# Mutational analysis of a nanobody designed against ribosomal silencing factor RsfS

Target, RsfS from unclassified Candidatus Omnitrophota: MAAKKKVTLGKTITGKEKALKILSFALGKKAQDPIIIDIRSLSHFCDYFILCSGTSQRHARAIYEEVIKSSKKNKIGIHHCENDSSSSWLLVDYYDIIMHIFTEESREFYGIERLWREAKRIRIPKKVLGNTEFNS

Starting nanobody (VHH): QVQLVETGGGLVQPGGSLKLSCAASGSTSRILTMGWYRQAPGKQRELVATMASSGGINSEDSVKGRFTISRDNAKNTVYLQMNSLKPEDTAVYYCNAVQLRGGPKDYWGQGTQVTVSS

The site combines hydrophobic and charged surfaces. The nanobody's CDR1 and CDR2 loops cover target Leu42, Phe45, Leu115 and Trp116, close to target Arg114 and Arg117. CDR3 lies across target Trp89, Leu91 and Tyr110, and the framework meets target Phe109.

Numbering is sequential along each chain, not by an antibody scheme, and residues belong to the nanobody unless assigned to the target. All structures and effects on binding are computed by a structure prediction model, not measured. Each variant is built on and compared with the incumbent, the best design so far.

## 1. Arg30Phe and Lys105His

With Arg30Phe and Lys105His, the nanobody likely ranks below the starting design as a binder. In CDR1, Phe30 keeps arginine's packing against target Phe45 but cannot form its salt bridge to target Asp93. In CDR3, His105 gives up the bridge to target Glu82, and Leu100 leaves target Phe45. Either lost charge pair could contribute.

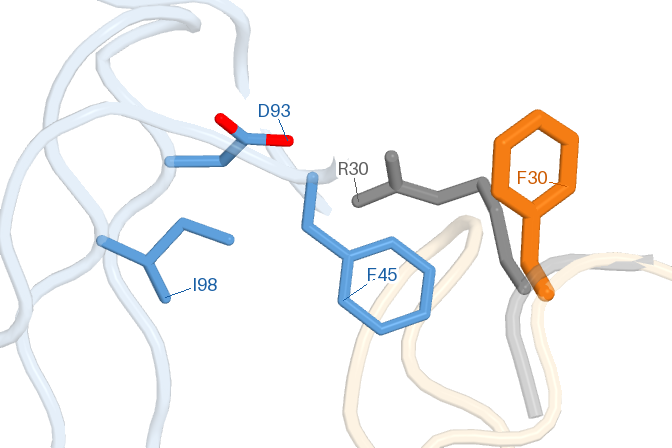
Arg30Phe, with the old side chain in gray, the new one in orange, and target Phe45, Asp93 and Ile98 in blue. Each close-up shows one of several predicted models, with close polar atoms joined by dashes; the description keeps to bonds found in a majority of the models.

## 2. Ile57Val and Arg101Asn

By the model's reckoning, the variant with Ile57Val and Arg101Asn binds about as well as the incumbent, which stays. In CDR2, Ile57's backbone hydrogen bond to target Arg117 gives way to glancing contact with target Arg114 and Leu115. CDR3 position 101 only grazes target Glu82, before and after. Neither original side chain appears essential.

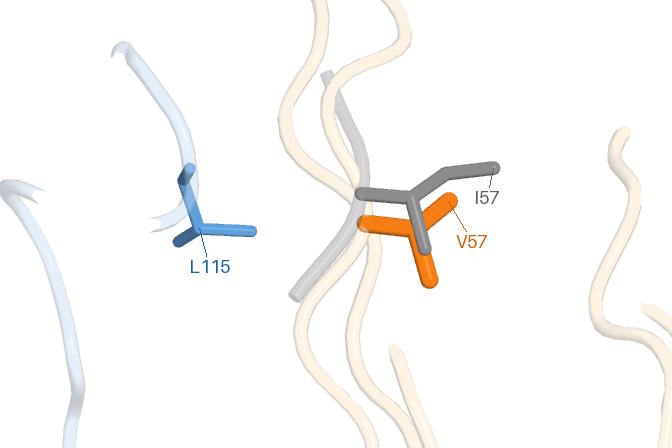
Ile57Val beside target Leu115.

## 3. Asp106Tyr

The predicted effect of Asp106Tyr on binding is a large loss. This CDR3 aspartate hydrogen-bonds to target Tyr110. The tyrosine rests against target Tyr110 and Trp89 without that bond, and Asn58 loses its hydrogen bond to the backbone of target Gly111. Added aromatic contact seems a poor substitute for a short, well-placed acceptor.

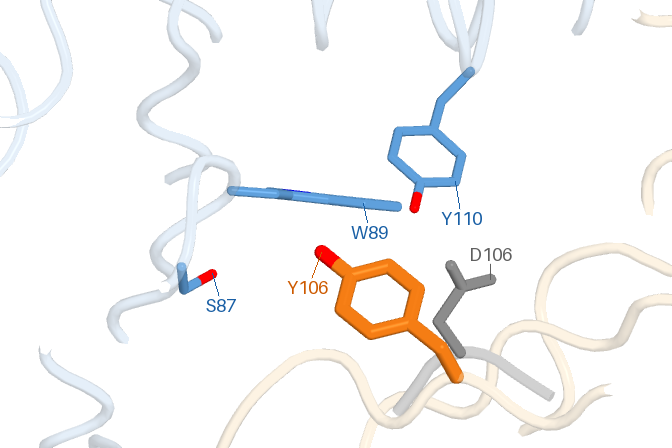
Asp106Tyr with target Ser87, Trp89 and Tyr110.

## 4. Ala52Val and Ser54Tyr

For Ala52Val with Ser54Tyr, the computed binding call is strongly unfavorable. Alanine touches target Leu115 and Trp116, whereas valine retains only the leucine. Tyr54 meets target Leu42 as serine does, and Lys105 loses its salt bridge to target Glu82. Both mutations enlarge CDR2 side chains, so crowding is plausible, but their effects cannot be separated.

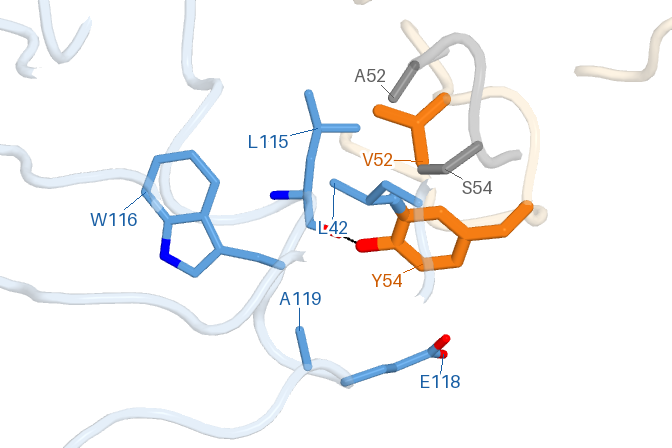
Ala52Val and Ser54Tyr near target Leu42, Leu115 and Trp116.

## 5. Ala52Phe and Ile57Gln

Under Ala52Phe and Ile57Gln, the interface is expected to become much weaker. The model cannot place this variant reliably, so its contacts are unknown. A phenyl ring may not fit where alanine sits against target Leu115 and Trp116, although the glutamine could also contribute.

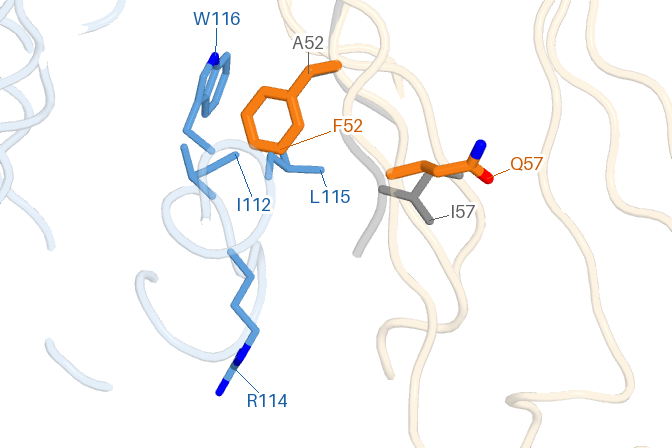
Ala52Phe and Ile57Gln, laid onto the earlier design's pose, with target Ile112, Arg114, Leu115 and Trp116.

## 6. Gly56Phe

Introduced into this binder, Gly56Phe is a predicted setback for binding. The CDR2 glycine scarcely reaches target Leu115, while phenylalanine engages target Leu42, Leu115 and Trp116. However, Asn58 loses its hydrogen bond to target Gly111. Accommodating the ring may distort a loop that relies on glycine's conformational freedom.

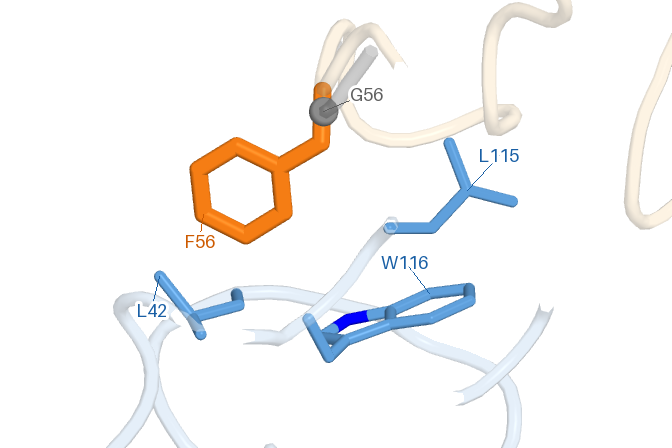
Gly56Phe with target Leu42, Leu115 and Trp116.

## 7. Thr33Leu and Asn58Asp

With Thr33Leu and Asn58Asp, the nanobody likely ranks above the incumbent as a binder. In CDR2, Asp58 trades the hydrogen bond to target Gly111 for salt bridges with target Arg114 and Arg117. In CDR1, Leu33 contacts target Leu115 as threonine does. A carboxylate between two arginines is the more evident explanation, though neither mutation is tested alone.

The gain comes despite loss of the bridge from Lys105 to target Glu82, suggesting that this pair is dispensable. Both mutations are carried forward.

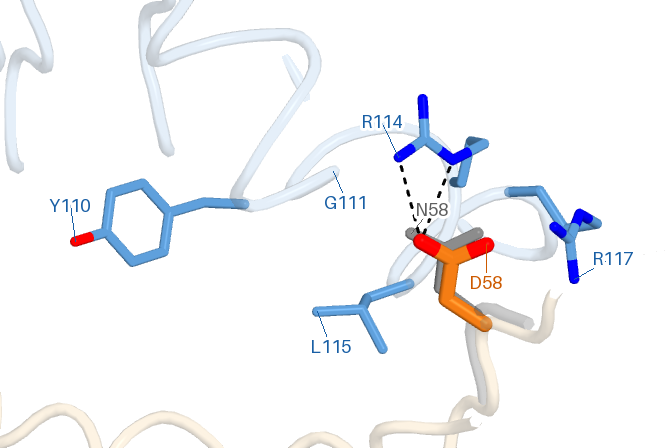
Asn58Asp with target Gly111, Arg114, Leu115 and Arg117.

## 8. Ala52Met and Pro104Ser

The model rates the variant with Ala52Met and Pro104Ser a far weaker binder than the new incumbent. No dependable binding geometry emerges to explain this. Methionine may overfill alanine's place beside target Leu115 and Trp116, while polar serine may poorly replace the CDR3 proline lying on target Trp89 and Leu91.

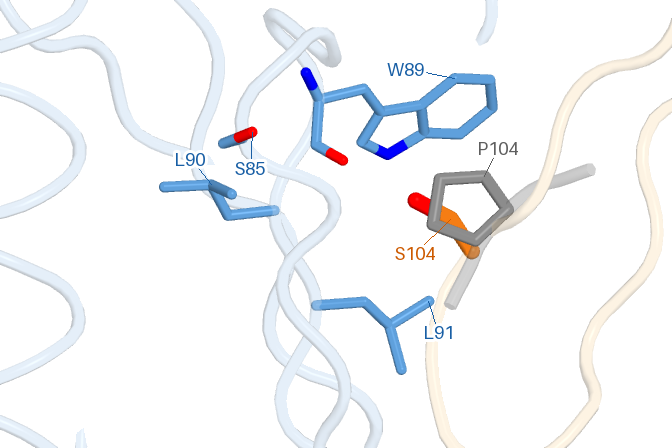
Pro104Ser near target Ser85, Trp89 and Leu91.

## 9. Asp58Glu

The computed binding call for Asp58Glu is a loss. Glutamate keeps the salt bridges to target Arg114 and Arg117. Leu33 even gains contact with target Ile112 and Trp116, and Thr50 with target Leu115. The contacts do not explain the result; possibly the longer, more flexible acid costs more to hold in place.

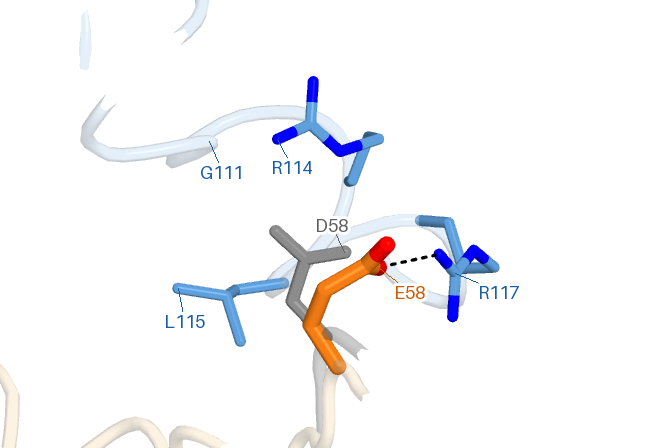
Asp58Glu with target Arg114, Leu115 and Arg117.

## 10. Arg30Leu and Ile57Asn

Evaluated together, Arg30Leu and Ile57Asn receive a strongly unfavorable binding prediction. Leu30 stays against target Phe45 but forfeits the salt bridge to target Asp93, while Asn57 preserves the backbone hydrogen bond to target Arg117. Elsewhere, Asp58 parts from target Leu115 and Leu100 from target Phe45. The missing charge is a plausible cause, as in variant 1, but asparagine may share responsibility.

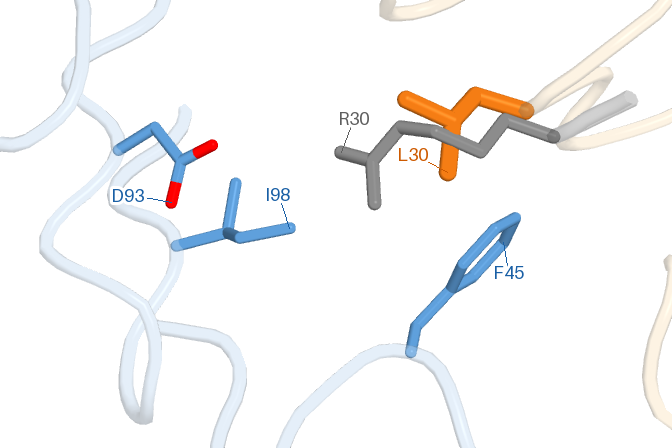
Arg30Leu with target Phe45, Asp93 and Ile98.

## 11. Pro104Gly

Under Pro104Gly, the modelled interface becomes weaker. Proline's ring sits against target Trp89 and Leu91, which glycine only brushes. The mutation removes nonpolar surface from a hydrophobic patch and probably also makes CDR3 more flexible.

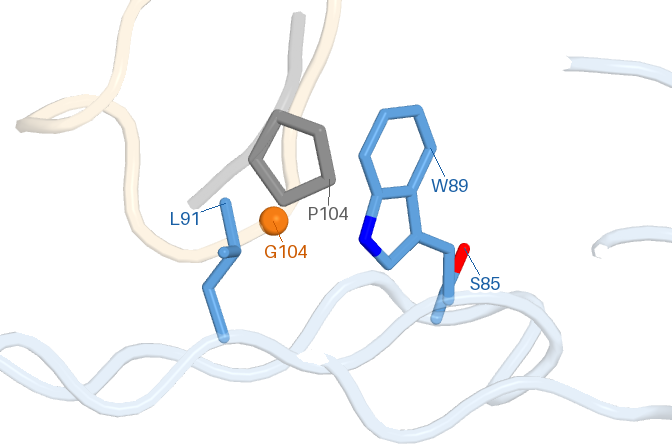
Pro104Gly with target Ser85, Trp89 and Leu91.

## 12. Ser54Phe

Ser54Phe is predicted to be a major setback for binding. In the incumbent, this CDR2 serine contacts target Leu42 and Trp116 and hydrogen-bonds to the tryptophan. Phenylalanine loses that bond while extending to target Ser43 and Phe45, and Leu33 gains contact with target Ile112 and Trp116. A small polar group apparently suits this spot better than broader packing does.

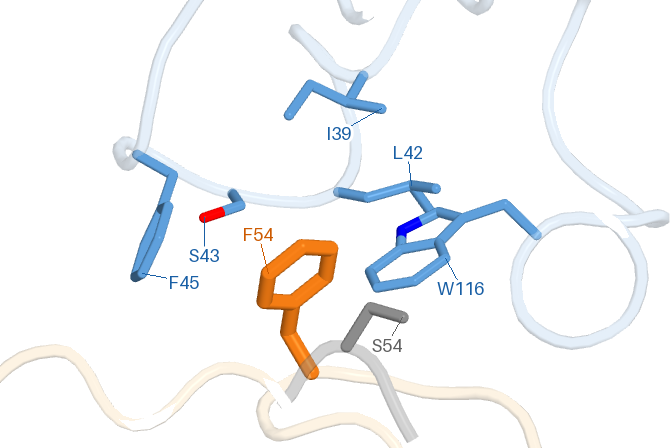
Ser54Phe among target Leu42, Ser43, Phe45 and Trp116.

## 13. Ser54Gln and Gly56Leu

With Ser54Gln and Gly56Leu, the nanobody likely ranks far below the incumbent as a binder. Gln54 adds contact with target Ser43 but, although polar, loses the hydrogen bond to target Trp116. Leu56 settles against target Leu115 and Trp116. Ala52 separates from target Leu115 and Leu32 from target Trp89, while Lys105 regains its bridge to target Glu82. The added bulk may shift how the loops sit.

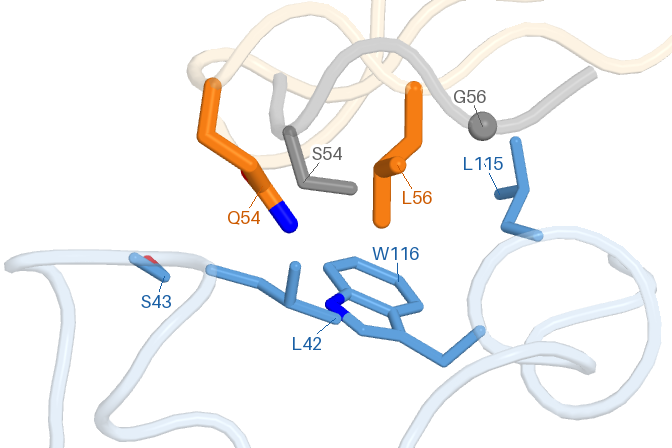
Ser54Gln and Gly56Leu with target Leu42, Ser43, Leu115 and Trp116.

## 14. Pro104Val

By the model's reckoning, the Pro104Val variant is a stronger binder than the incumbent. Valine meets target Trp89 and Leu91 just as proline does, so the contacts alone do not account for the gain. Its branched side chain may fit the patch more closely, consistent with glycine's poorer showing. Val104 is carried forward with Leu33 and Asp58.

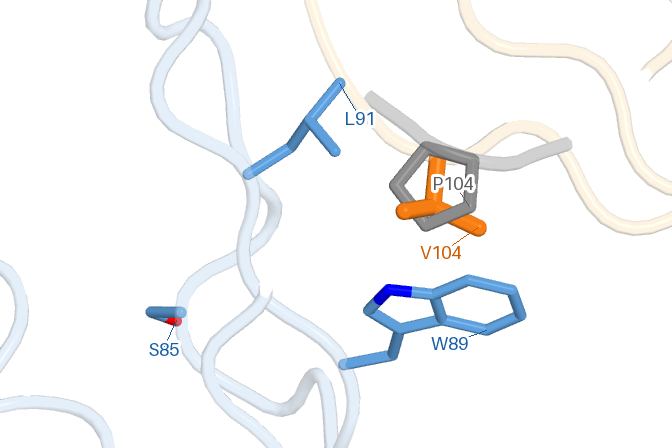
Pro104Val with target Ser85, Trp89 and Leu91.

## 15. Arg30Thr and Gly102Ser

The binding prediction for Arg30Thr with Gly102Ser is a loss. Thr30 hardly reaches target Phe45 and has no salt bridge to target Asp93. In CDR3, Ser102 loses glycine's backbone-to-backbone hydrogen bond with target Glu82. Arg101 takes over the bridge to target Asp93 and bonds to the backbones of target Phe45 and Tyr95, but this apparently does not compensate.

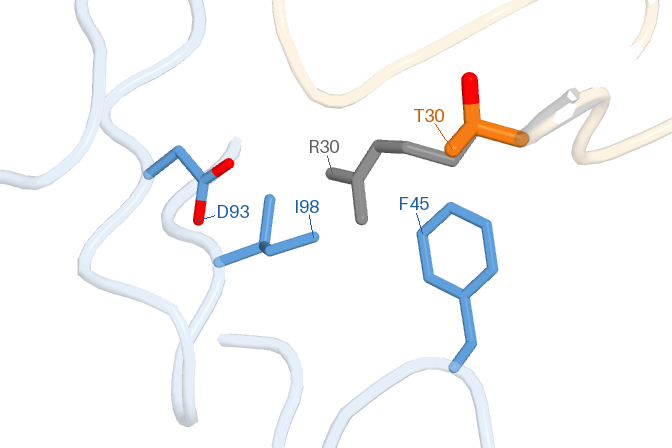
Arg30Thr with target Phe45, Asp93 and Ile98.

## 16. Asp58Ser

For Asp58Ser, the computed effect on binding is strongly unfavorable. Serine still touches target Leu115 and hydrogen-bonds to target Arg114, but the salt bridges to target Arg114 and Arg117 are gone. This single mutation supports the inference that negative charge matters here, beyond polarity alone.

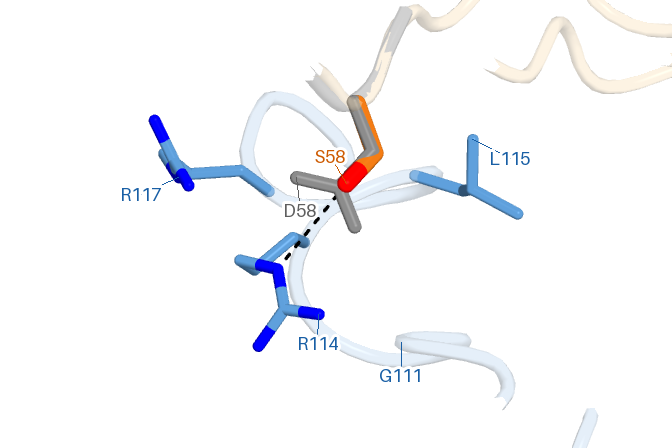
Asp58Ser with target Gly111, Arg114, Leu115 and Arg117.

## 17. Ser53Phe

Under Ser53Phe, the interface is expected to weaken greatly. This CDR2 serine only skims target Phe45 and Trp116, whereas phenylalanine presses against both and against target His44. Leu33 gains contact with target Trp116, and Lys105 bridges to target Glu82. However, Asp58 loses its bridge to target Arg117, and framework Tyr37 its hydrogen bond to the backbone of target Phe109. The ring may tilt the nanobody away from more valuable interactions.

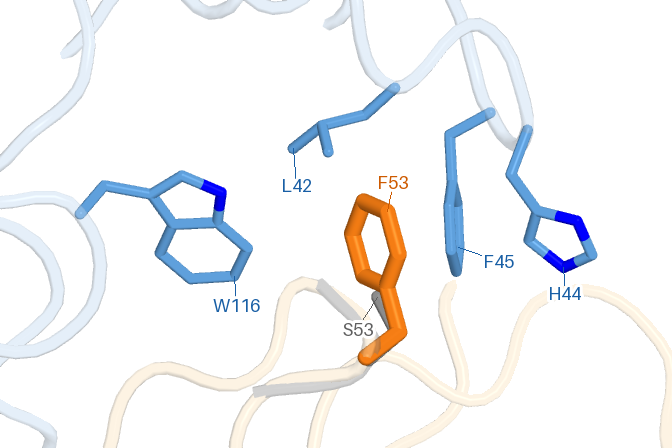
Ser53Phe with target Leu42, His44, Phe45 and Trp116.

## 18. Ser53Phe and Val98Ile

Introduced together, Ser53Phe and Val98Ile are a large predicted setback for binding. Phe53 here contacts only target Phe45. In CDR3, Ile98 keeps valine's contact with target Trp89 but not with target Tyr110. Asp58 again loses its bridge to target Arg117, Leu32 leaves target Trp89, and Ser54 no longer lies against target Trp116. The gains at Leu33 and Lys105 recur. Since Ser53Phe alone fares very poorly, isoleucine offers no rescue, and its own effect is unresolved.

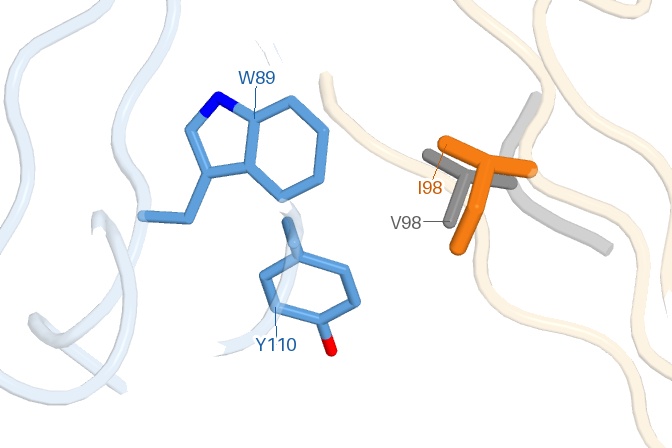
Val98Ile with target Trp89 and Tyr110.

## The final design

The best design is variant 14, carrying Thr33Leu, Asn58Asp and Pro104Val. It is predicted to bind far better than the starting nanobody, and its interface is modelled with confidence.

Final sequence: QVQLVETGGGLVQPGGSLKLSCAASGSTSRILLMGWYRQAPGKQRELVATMASSGGIDSEDSVKGRFTISRDNAKNTVYLQMNSLKPEDTAVYYCNAVQLRGGVKDYWGQGTQVTVSS

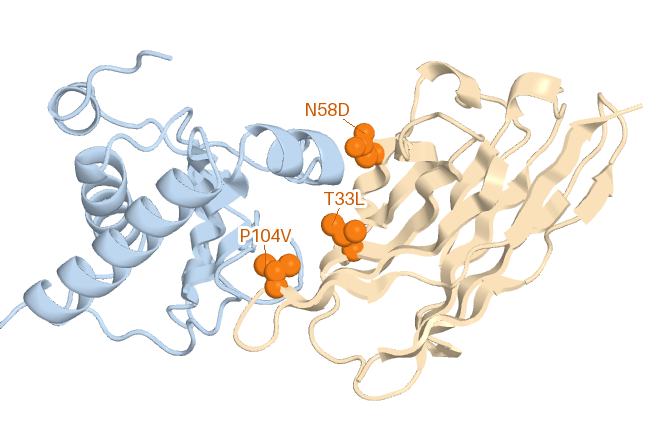
The final complex, with the target in pale blue, the nanobody in pale orange, and Leu33, Asp58 and Val104 as orange spheres.

## What this target wants from a binder

The predictions favor a short acid at position 58, facing target Arg114 and Arg117, and a compact hydrophobic side chain at 104, against target Trp89 and Leu91. They also favor small hydrogen-bonding residues at 54 and 106: serine for target Trp116 and aspartate for target Tyr110. Arg30, paired with target Asp93, and the small Ala52 appear worth keeping, although every replacement comes with a second mutation.

Leu32, Leu33, Val98 and Leu100 supply further hydrophobic contact, and framework Tyr37 and Trp108 meet target Phe109. Their individual contributions are untested.

The main thing to avoid is added bulk in CDR2 at positions 52, 53, 54 and 56. Larger side chains there often touch more of the target, yet every variant containing one is predicted to bind less well. The predictions favor a compact loop that preserves the surrounding salt bridges and hydrogen bonds.